Scientist: How does a nanobody cover exposed hydrophobic side chains while accommodating the charged arginines beside them? That is the problem at this site on egg-white cystatin, a cysteine protease inhibitor.

The target sequence is: EEGEGKLPGFPRPMNPNDPGVRRAARFGVYRYNNSSNDIFLFKESRITKAMVQVVRGLKYMLNVEIGRTVCDKRGHSNLDSCDFQKKKKLCYFEVWTIPWLQRVQVLLALCH

The starting nanobody, numbered sequentially rather than by an antibody scheme, is: QVQLVESGGGLVQAGGSLRLSCTASGRTDSIEALAWFRQAPGKEREFLATVILIFGATYYMDSVKGRFTISRDKGKNTVYLQMDSLKPEDTAVYYCTAWVDLVTGKQYWGQGTQVTVSS

Predicted complex (target, then binder):
């Protein structure tokens, strides 16, 4: 509706170590933490698969292991500095970003 | 940490063509995409087109699709905007940009180059 034209992109594999992939995974982590009943924050520990599709922006499709950290959800800690505990979860995230609008939306966050 | 220098602007008659260039320097290995925006007097900046470097994929706004072509020279950290079939409403300052974070949209800007299309 904003005149972006046709969406010809096909999902393509992307290196899980790509910094953009890790940043996109972090938004999935924020969504998980917002909906979780756990008192501790989770953080991405390992990205095992990444697909990216060029659409109106970029759509990231990520398989992510997240780990419980020692940081309390009600604290003001920088998540990057939070050490891991042992509890882990396997997640699938879909994250859509439109860089020219500076907009990020988590479309799907499924953790097991 | 990224510097961008545009060139190629000027006066051109309606129906004419111009080719803009933008050369990136500094920490160019951090660039994830290169793009062109423009700003006409009294208007907000308008995104036009981008090339996403990891795939070489391009995306164009409908207002310029078919008339403008974004491309790059891999060896020179240079992005181009070929502008054809120019109209007086294309008159604007054209800015080259580089995204260093496509997820959050963090970007660096050039100083801009004036394009004036006369009727």
């Amino acid at each position: 509706e904003e005149g972006e034209g046709k969406l010809p992109g096909f999902p393509r594999p992307m290196n899980p170590n790509d910094p953009g992939v890790r940043r996109a995974a972090r938004f999935g982590v924020y969504r998980y933490n917002n909906s979780s009943n756990d008192i501790f924050l989770f953080k991405e520990s390992r990205i095992t698969k990444a697909m990216v599709q060029v659409v109106r922006g970029l759509k990231y499709m990520l398989n992510v292991e997240i780990g419980r950290t020692v940081c309390d959800k009600r604290g003001h800690s920088n998540l990057d500095s939070c050490d891991f505990q042992k509890k882990k979860k396997l997640c699938y995230f879909e994250v859509w970003t439109i860089p020219w609008l500076q907009r990020v939306q988590v479309l799907l966050a499924l953790c097991h | 940490q990224v510097q961008l220098v545009e060139s190629g602007g000027g006066l051109v008659q309606a129906g004419g063509s111009l080719r803009l260039s933008c050369t990136a320097s500094g920490r160019t290995d951090s660039i994830e995409a290169l793009a062109w925006f423009r700003q006409a007097p009294g208007k907000e900046r308008e995104f036009l087109a981008t090339v996403i470097l990891i795939f070489g994929a391009t995306y164009y706004m409908d207002s310029v699709k078919g008339r403008f072509t974004i491309s790059r020279d891999k060896g020179k950290n240079t992005v181009y905007l070929q502008m054809d079939s120019l109209k007086p409403e294309d008159t604007a300052v054209y800015y080259c940009t580089a995204w260093v974070d496509l997820v959050t949209g963090k970007q660096y800007w050039g100083q801009g180059t004036q394009v004036t299309v006369s009727s």

Colleague: Every structure and binding effect here is predicted, and none is measured. Initially, the binder's CDR3 lies against a target helix and the region around target P99 and W100. CDR2 covers target M14, V52 and V54, while binder E32 and D101 form salt bridges with target R23. Each step is compared with the best design so far, the reference.

Scientist: What does V103L do in CDR3?

Colleague: Predicted affinity holds steady, so valine stays. Both residues contact target G20, R23, A24 and Y60. Leucine gains packing against target T97 and V104 but loses F27 and a backbone hydrogen bond to T97, apparently an even trade.

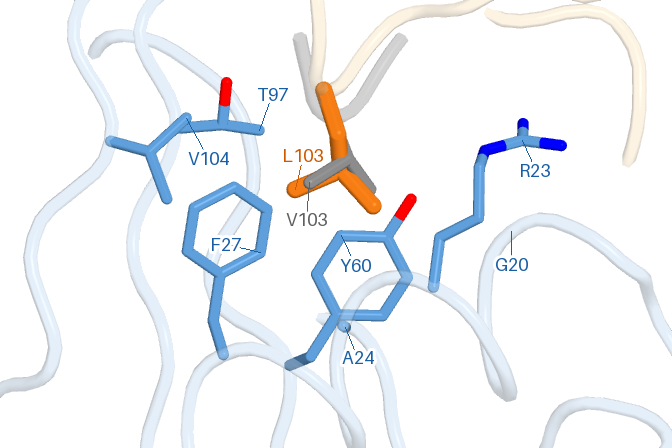
V103L near target R23, F27 and T97, with the old side chain gray, the new one orange and target residues blue. Each close-up shows one of several predicted models, with close polar atoms joined by dashes; the text follows the consensus of the predictions, so the two can differ.

Scientist: And G105D, in the same loop?

Colleague: It ranks far lower and is dropped. Glycine only grazes target P99 and Q102, and the aspartate variant cannot be placed reliably. A carboxylate may be costly to shield from water here.

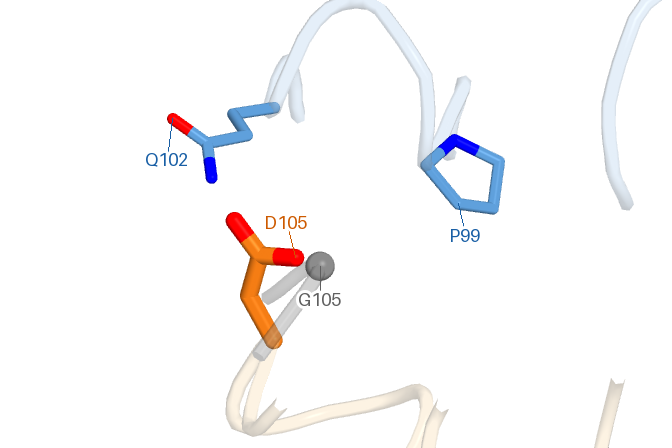
G105D overlaid on the earlier pose, beside target P99 and Q102.

Scientist: What about Q107R, further along CDR3?

Colleague: Predicted affinity increases, making this the reference. Glutamine hardly reaches target Q102, whereas the longer arginine rests against it. That may explain the gain, although binder I52 loses contact with target L58.

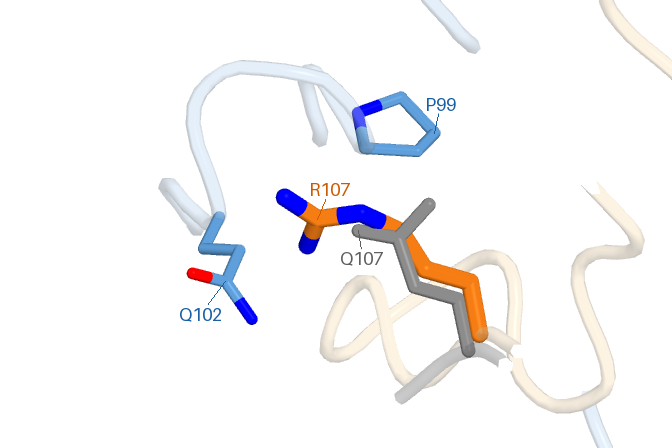
Q107R with target P99 and Q102.

Scientist: How does F55I fare in CDR2?

Colleague: It ranks higher and is carried forward. Phenylalanine lies against target R12 and V52; isoleucine keeps V52 and makes a backbone hydrogen bond to R12. Binder I52 and Y59 also gain contact with target V54, though binder E32 nears the similarly charged target D18. The smaller hydrophobic side chain may let the loop settle better.

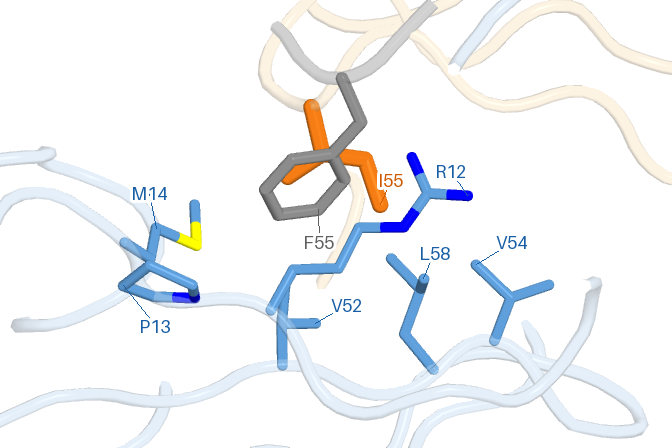
F55I among target R12, M14, V52 and V54.

Scientist: What happens with I55S?

Colleague: This is expected to be a much weaker binder, so isoleucine stays. No dependable pose emerges. Small, polar serine probably cannot replace isoleucine's hydrophobic contact with target V52.

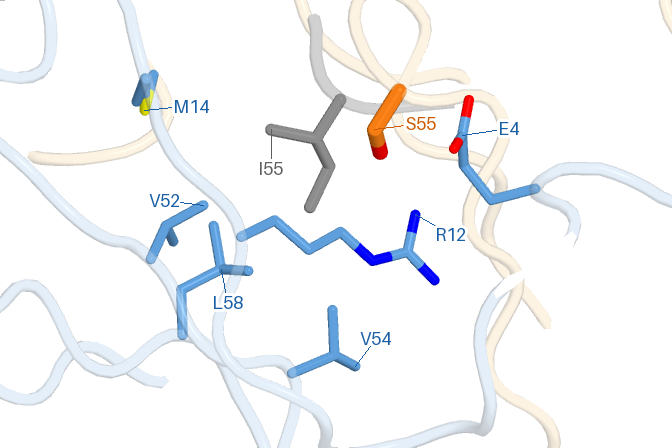
I55S superimposed on the earlier pose, near target R12, M14 and V52.

Scientist: And Y59K, also in CDR2?

Colleague: Predicted affinity decreases sharply, and the mutation is discarded. Tyrosine spans target V54, R56 and W100, while the lysine variant's placement is uncertain. Putting a positive charge near R56 and removing a broad packing surface could both hurt.

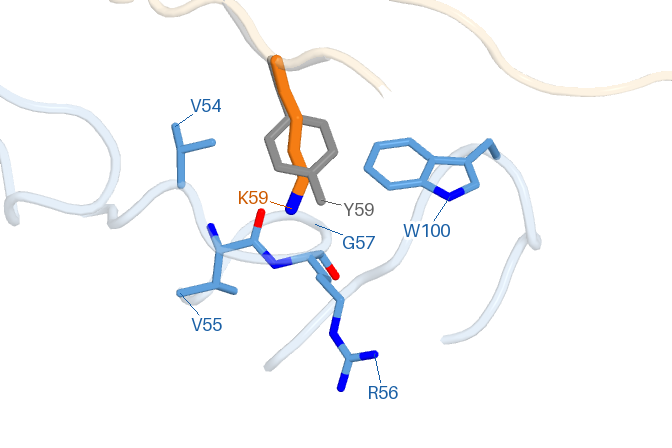
Y59K laid onto the earlier pose, with target V54, R56 and W100.

Scientist: What does L102W do in CDR3?

Colleague: It ranks about level, leaving the reference unchanged. Tryptophan keeps leucine's contacts with target L58 and P99, still hydrogen-bonds to T97, and adds G57 and W100. However, binder V103 loses its backbone hydrogen bond to target T97, perhaps offsetting the extra packing.

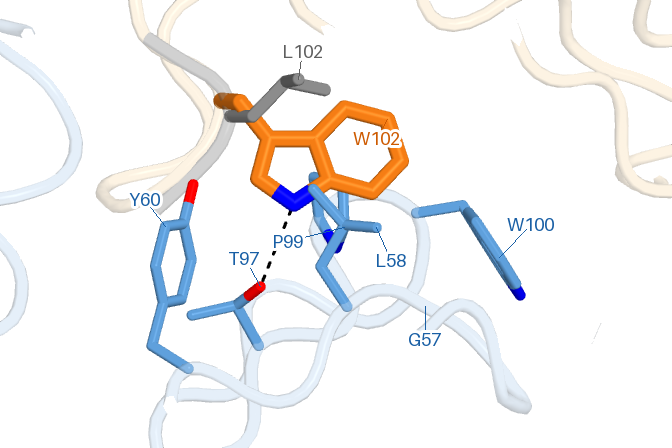
L102W amid target G57, L58, T97, P99 and W100.

Scientist: How about A57Y in CDR2?

Colleague: That step ranks far lower and is not kept. Alanine just brushes target R12 and V54. Tyrosine sits against V54 and hydrogen-bonds to the backbone of target L7, but binder I52 loses target V54, and binder G105 loses its backbone hydrogen bond to target Q102. The bulky ring may disturb the wider fit.

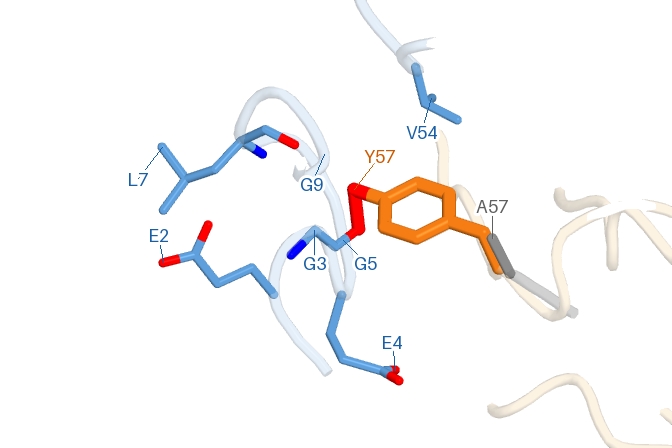
A57Y near target L7 and V54.

Scientist: And V100I in CDR3?

Colleague: Predicted affinity is essentially unchanged, and valine remains. Either residue scarcely meets target R23, so the extra carbon seems to have little to engage.

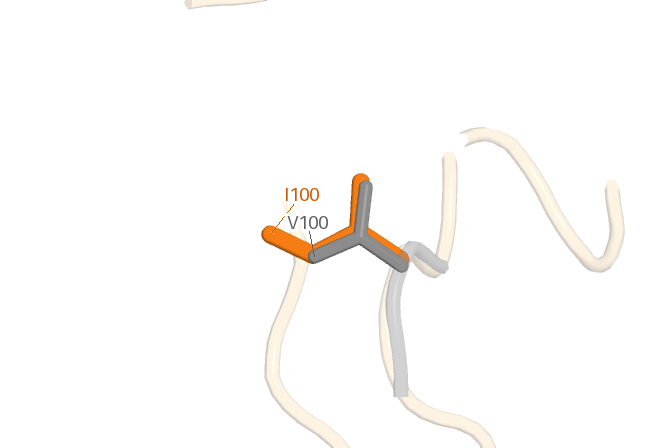
V100I, with no target residue close enough to be drawn.

Scientist: Back in CDR2, what does Y59L do?

Colleague: It ranks alongside the reference, which keeps tyrosine. Leucine holds on to target V54 and W100 but gives up R56, and binder I52 loses target V54. Taken with the lysine result, this suggests that uncharged packing surface matters more here than an aromatic ring.

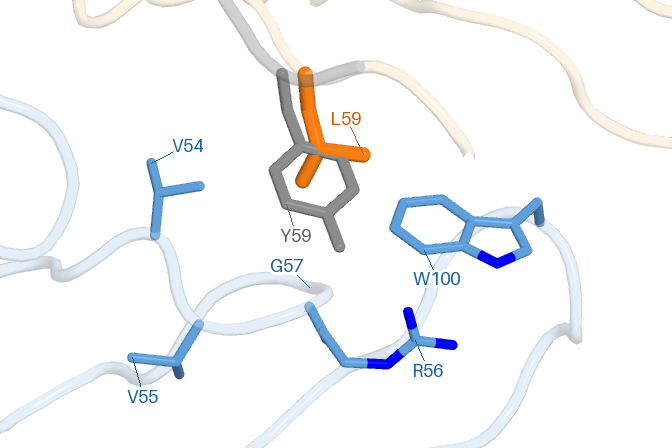
Y59L beside target V54, R56 and W100.

Scientist: What about I52T in that loop?

Colleague: Predicted affinity decreases steeply, so isoleucine is retained. It leans on target V54, whereas the threonine variant has no trustworthy pose. Both side chains branch near the backbone, so the likely cost is threonine's shorter reach and polar hydroxyl.

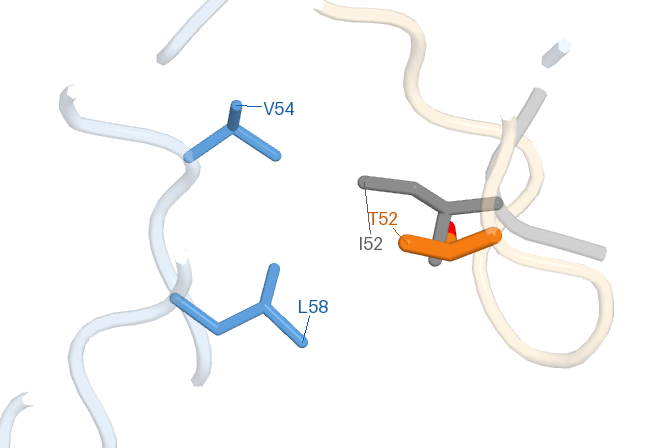
I52T with target V54 and L58.

Scientist: How does G105S fare in CDR3?

Colleague: It is expected to bind about equally well, and glycine stays. In the current reference, glycine makes a backbone hydrogen bond to target Q102. Serine instead bonds to the backbone of target P99 and nestles against P99 and Q102, so a small neutral side chain seems tolerable.

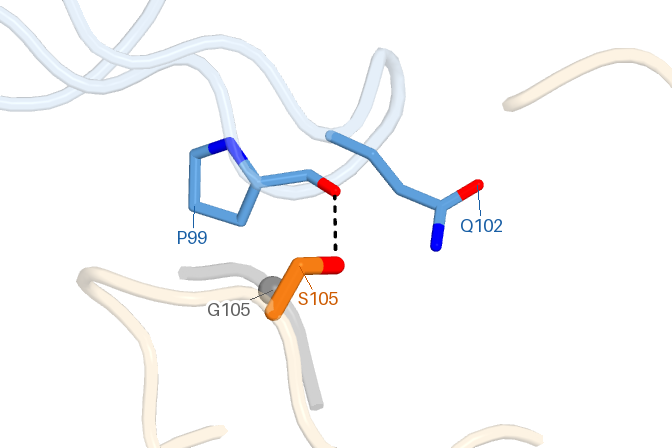
G105S next to target P99 and Q102.

Scientist: And V103I?

Colleague: The ranking hardly moves, so the reference stands. Isoleucine preserves valine's contacts with target R23, A24, F27 and Y60, along with the backbone hydrogen bond to T97. It loses target G20, and binder T104 loses target F27. As with leucine, extra bulk brings no evident benefit.

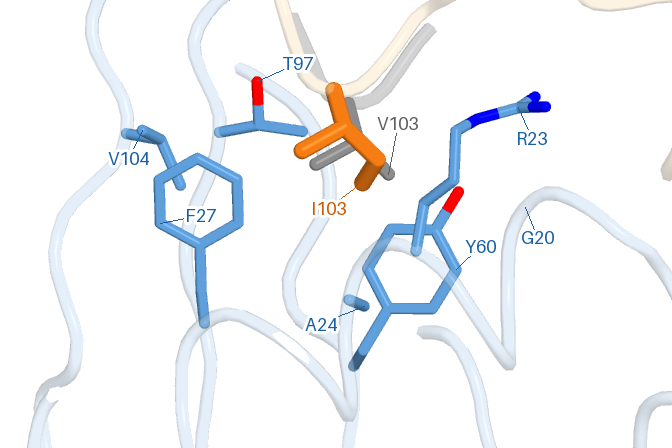
V103I among target R23, A24, F27, Y60 and T97.

Scientist: What comes of G105Y?

Colleague: It ranks lower and is set aside. Tyrosine lies along target Q102, R103 and V104 and bonds to the V104 backbone. Yet the hydrogen bonds from binder G105 and R107 to target Q102 disappear, as does that from binder V103 to target T97. Making room for the ring probably unsettles CDR3.

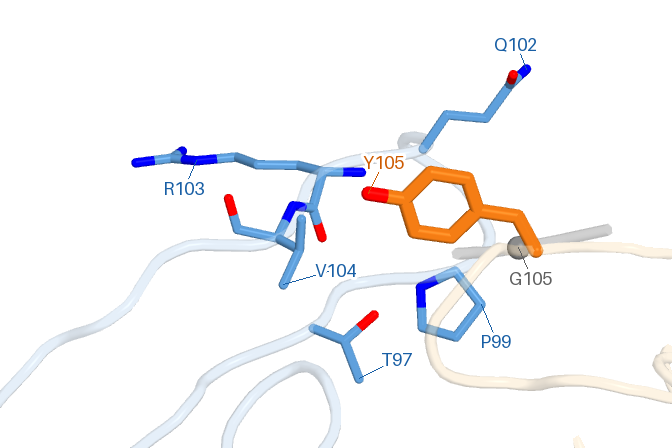
G105Y with target T97, Q102, R103 and V104.

Scientist: What does W99F do in CDR3?

Colleague: It is expected to be a stronger binder and becomes the reference. Both rings contact target P99 and W100, so those contacts alone do not explain it. Binder R107 switches its hydrogen bond from target Q102 to the P99 backbone, an adjustment the smaller ring may permit, while binder I52 loses target V54.

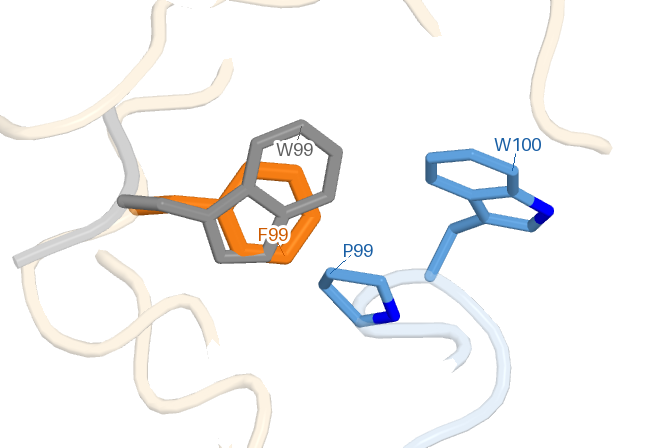
W99F beside target P99 and W100.

Scientist: And I55D in CDR2?

Colleague: Predicted affinity decreases greatly, so the mutation is rejected. Aspartate still touches target R12 but loses isoleucine's backbone hydrogen bond to it and the packing against M14 and V52. The binder shifts, and its Y59 leaves target V54. As with serine, a polar group seems poorly suited to this hydrophobic patch.

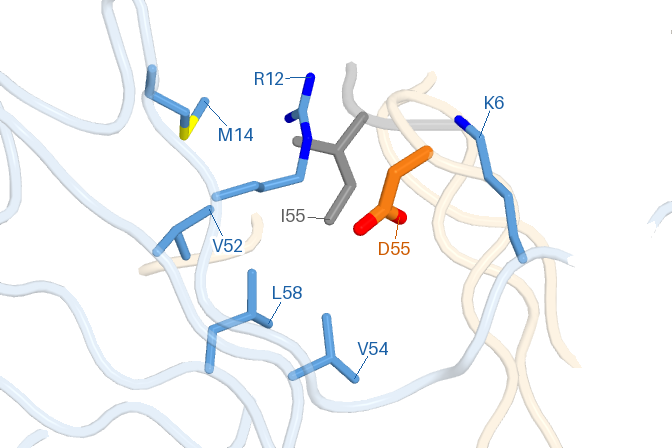
I55D near target R12, M14, V52 and V54.

Scientist: Which design comes out best overall?

Colleague: The one carrying F55I+W99F+Q107R, which ranks far higher than the start and has a confidently predicted interface.

Its sequence is: QVQLVESGGGLVQAGGSLRLSCTASGRTDSIEALAWFRQAPGKEREFLATVILIIGATYYMDSVKGRFTISRDKGKNTVYLQMDSLKPEDTAVYYCTAFVDLVTGKRYWGQGTQVTVSS

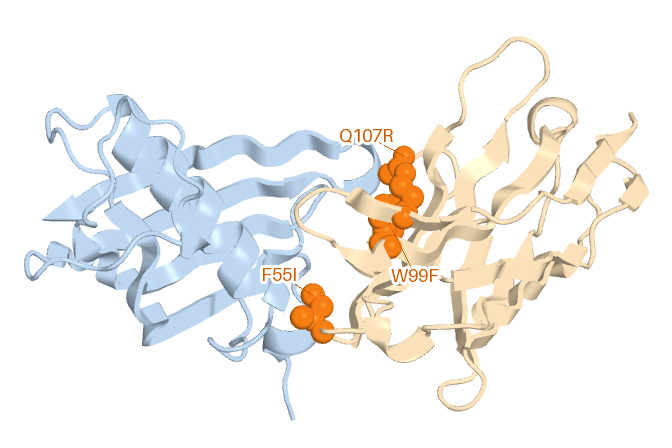
The whole final complex, with the target pale blue, the binder pale orange and the side chains of F55I+W99F+Q107R as orange spheres.

Scientist: So what does this target want from a binder?

Colleague: The predictions favor hydrophobic packing with polar contacts around it. In CDR2, they favor I55 against target M14 and V52, and tyrosine or leucine at 59 against target V54 and W100. They also prefer isoleucine to threonine at 52, although its contacts vary between models.

In CDR3, they favor F99 against target P99 and W100, with framework F37 and F47 also meeting W100. Binder L102 covers target L58 and P99, and binder V103 fits against the helix carrying target A24 and F27; the larger side chains tried at these two positions add nothing. Binder R107 reaches target Q102 and the P99 backbone. Binder E32 and D101 pair with target R23, though no step tests them.

The predictions argue against small polar residues at binder positions 52 and 55, aspartate at 55 or 105, lysine at 59, and tyrosine at 57 or 105. They favor keeping 57 and 105 small, since new contacts from a large ring there come with the loss of existing ones.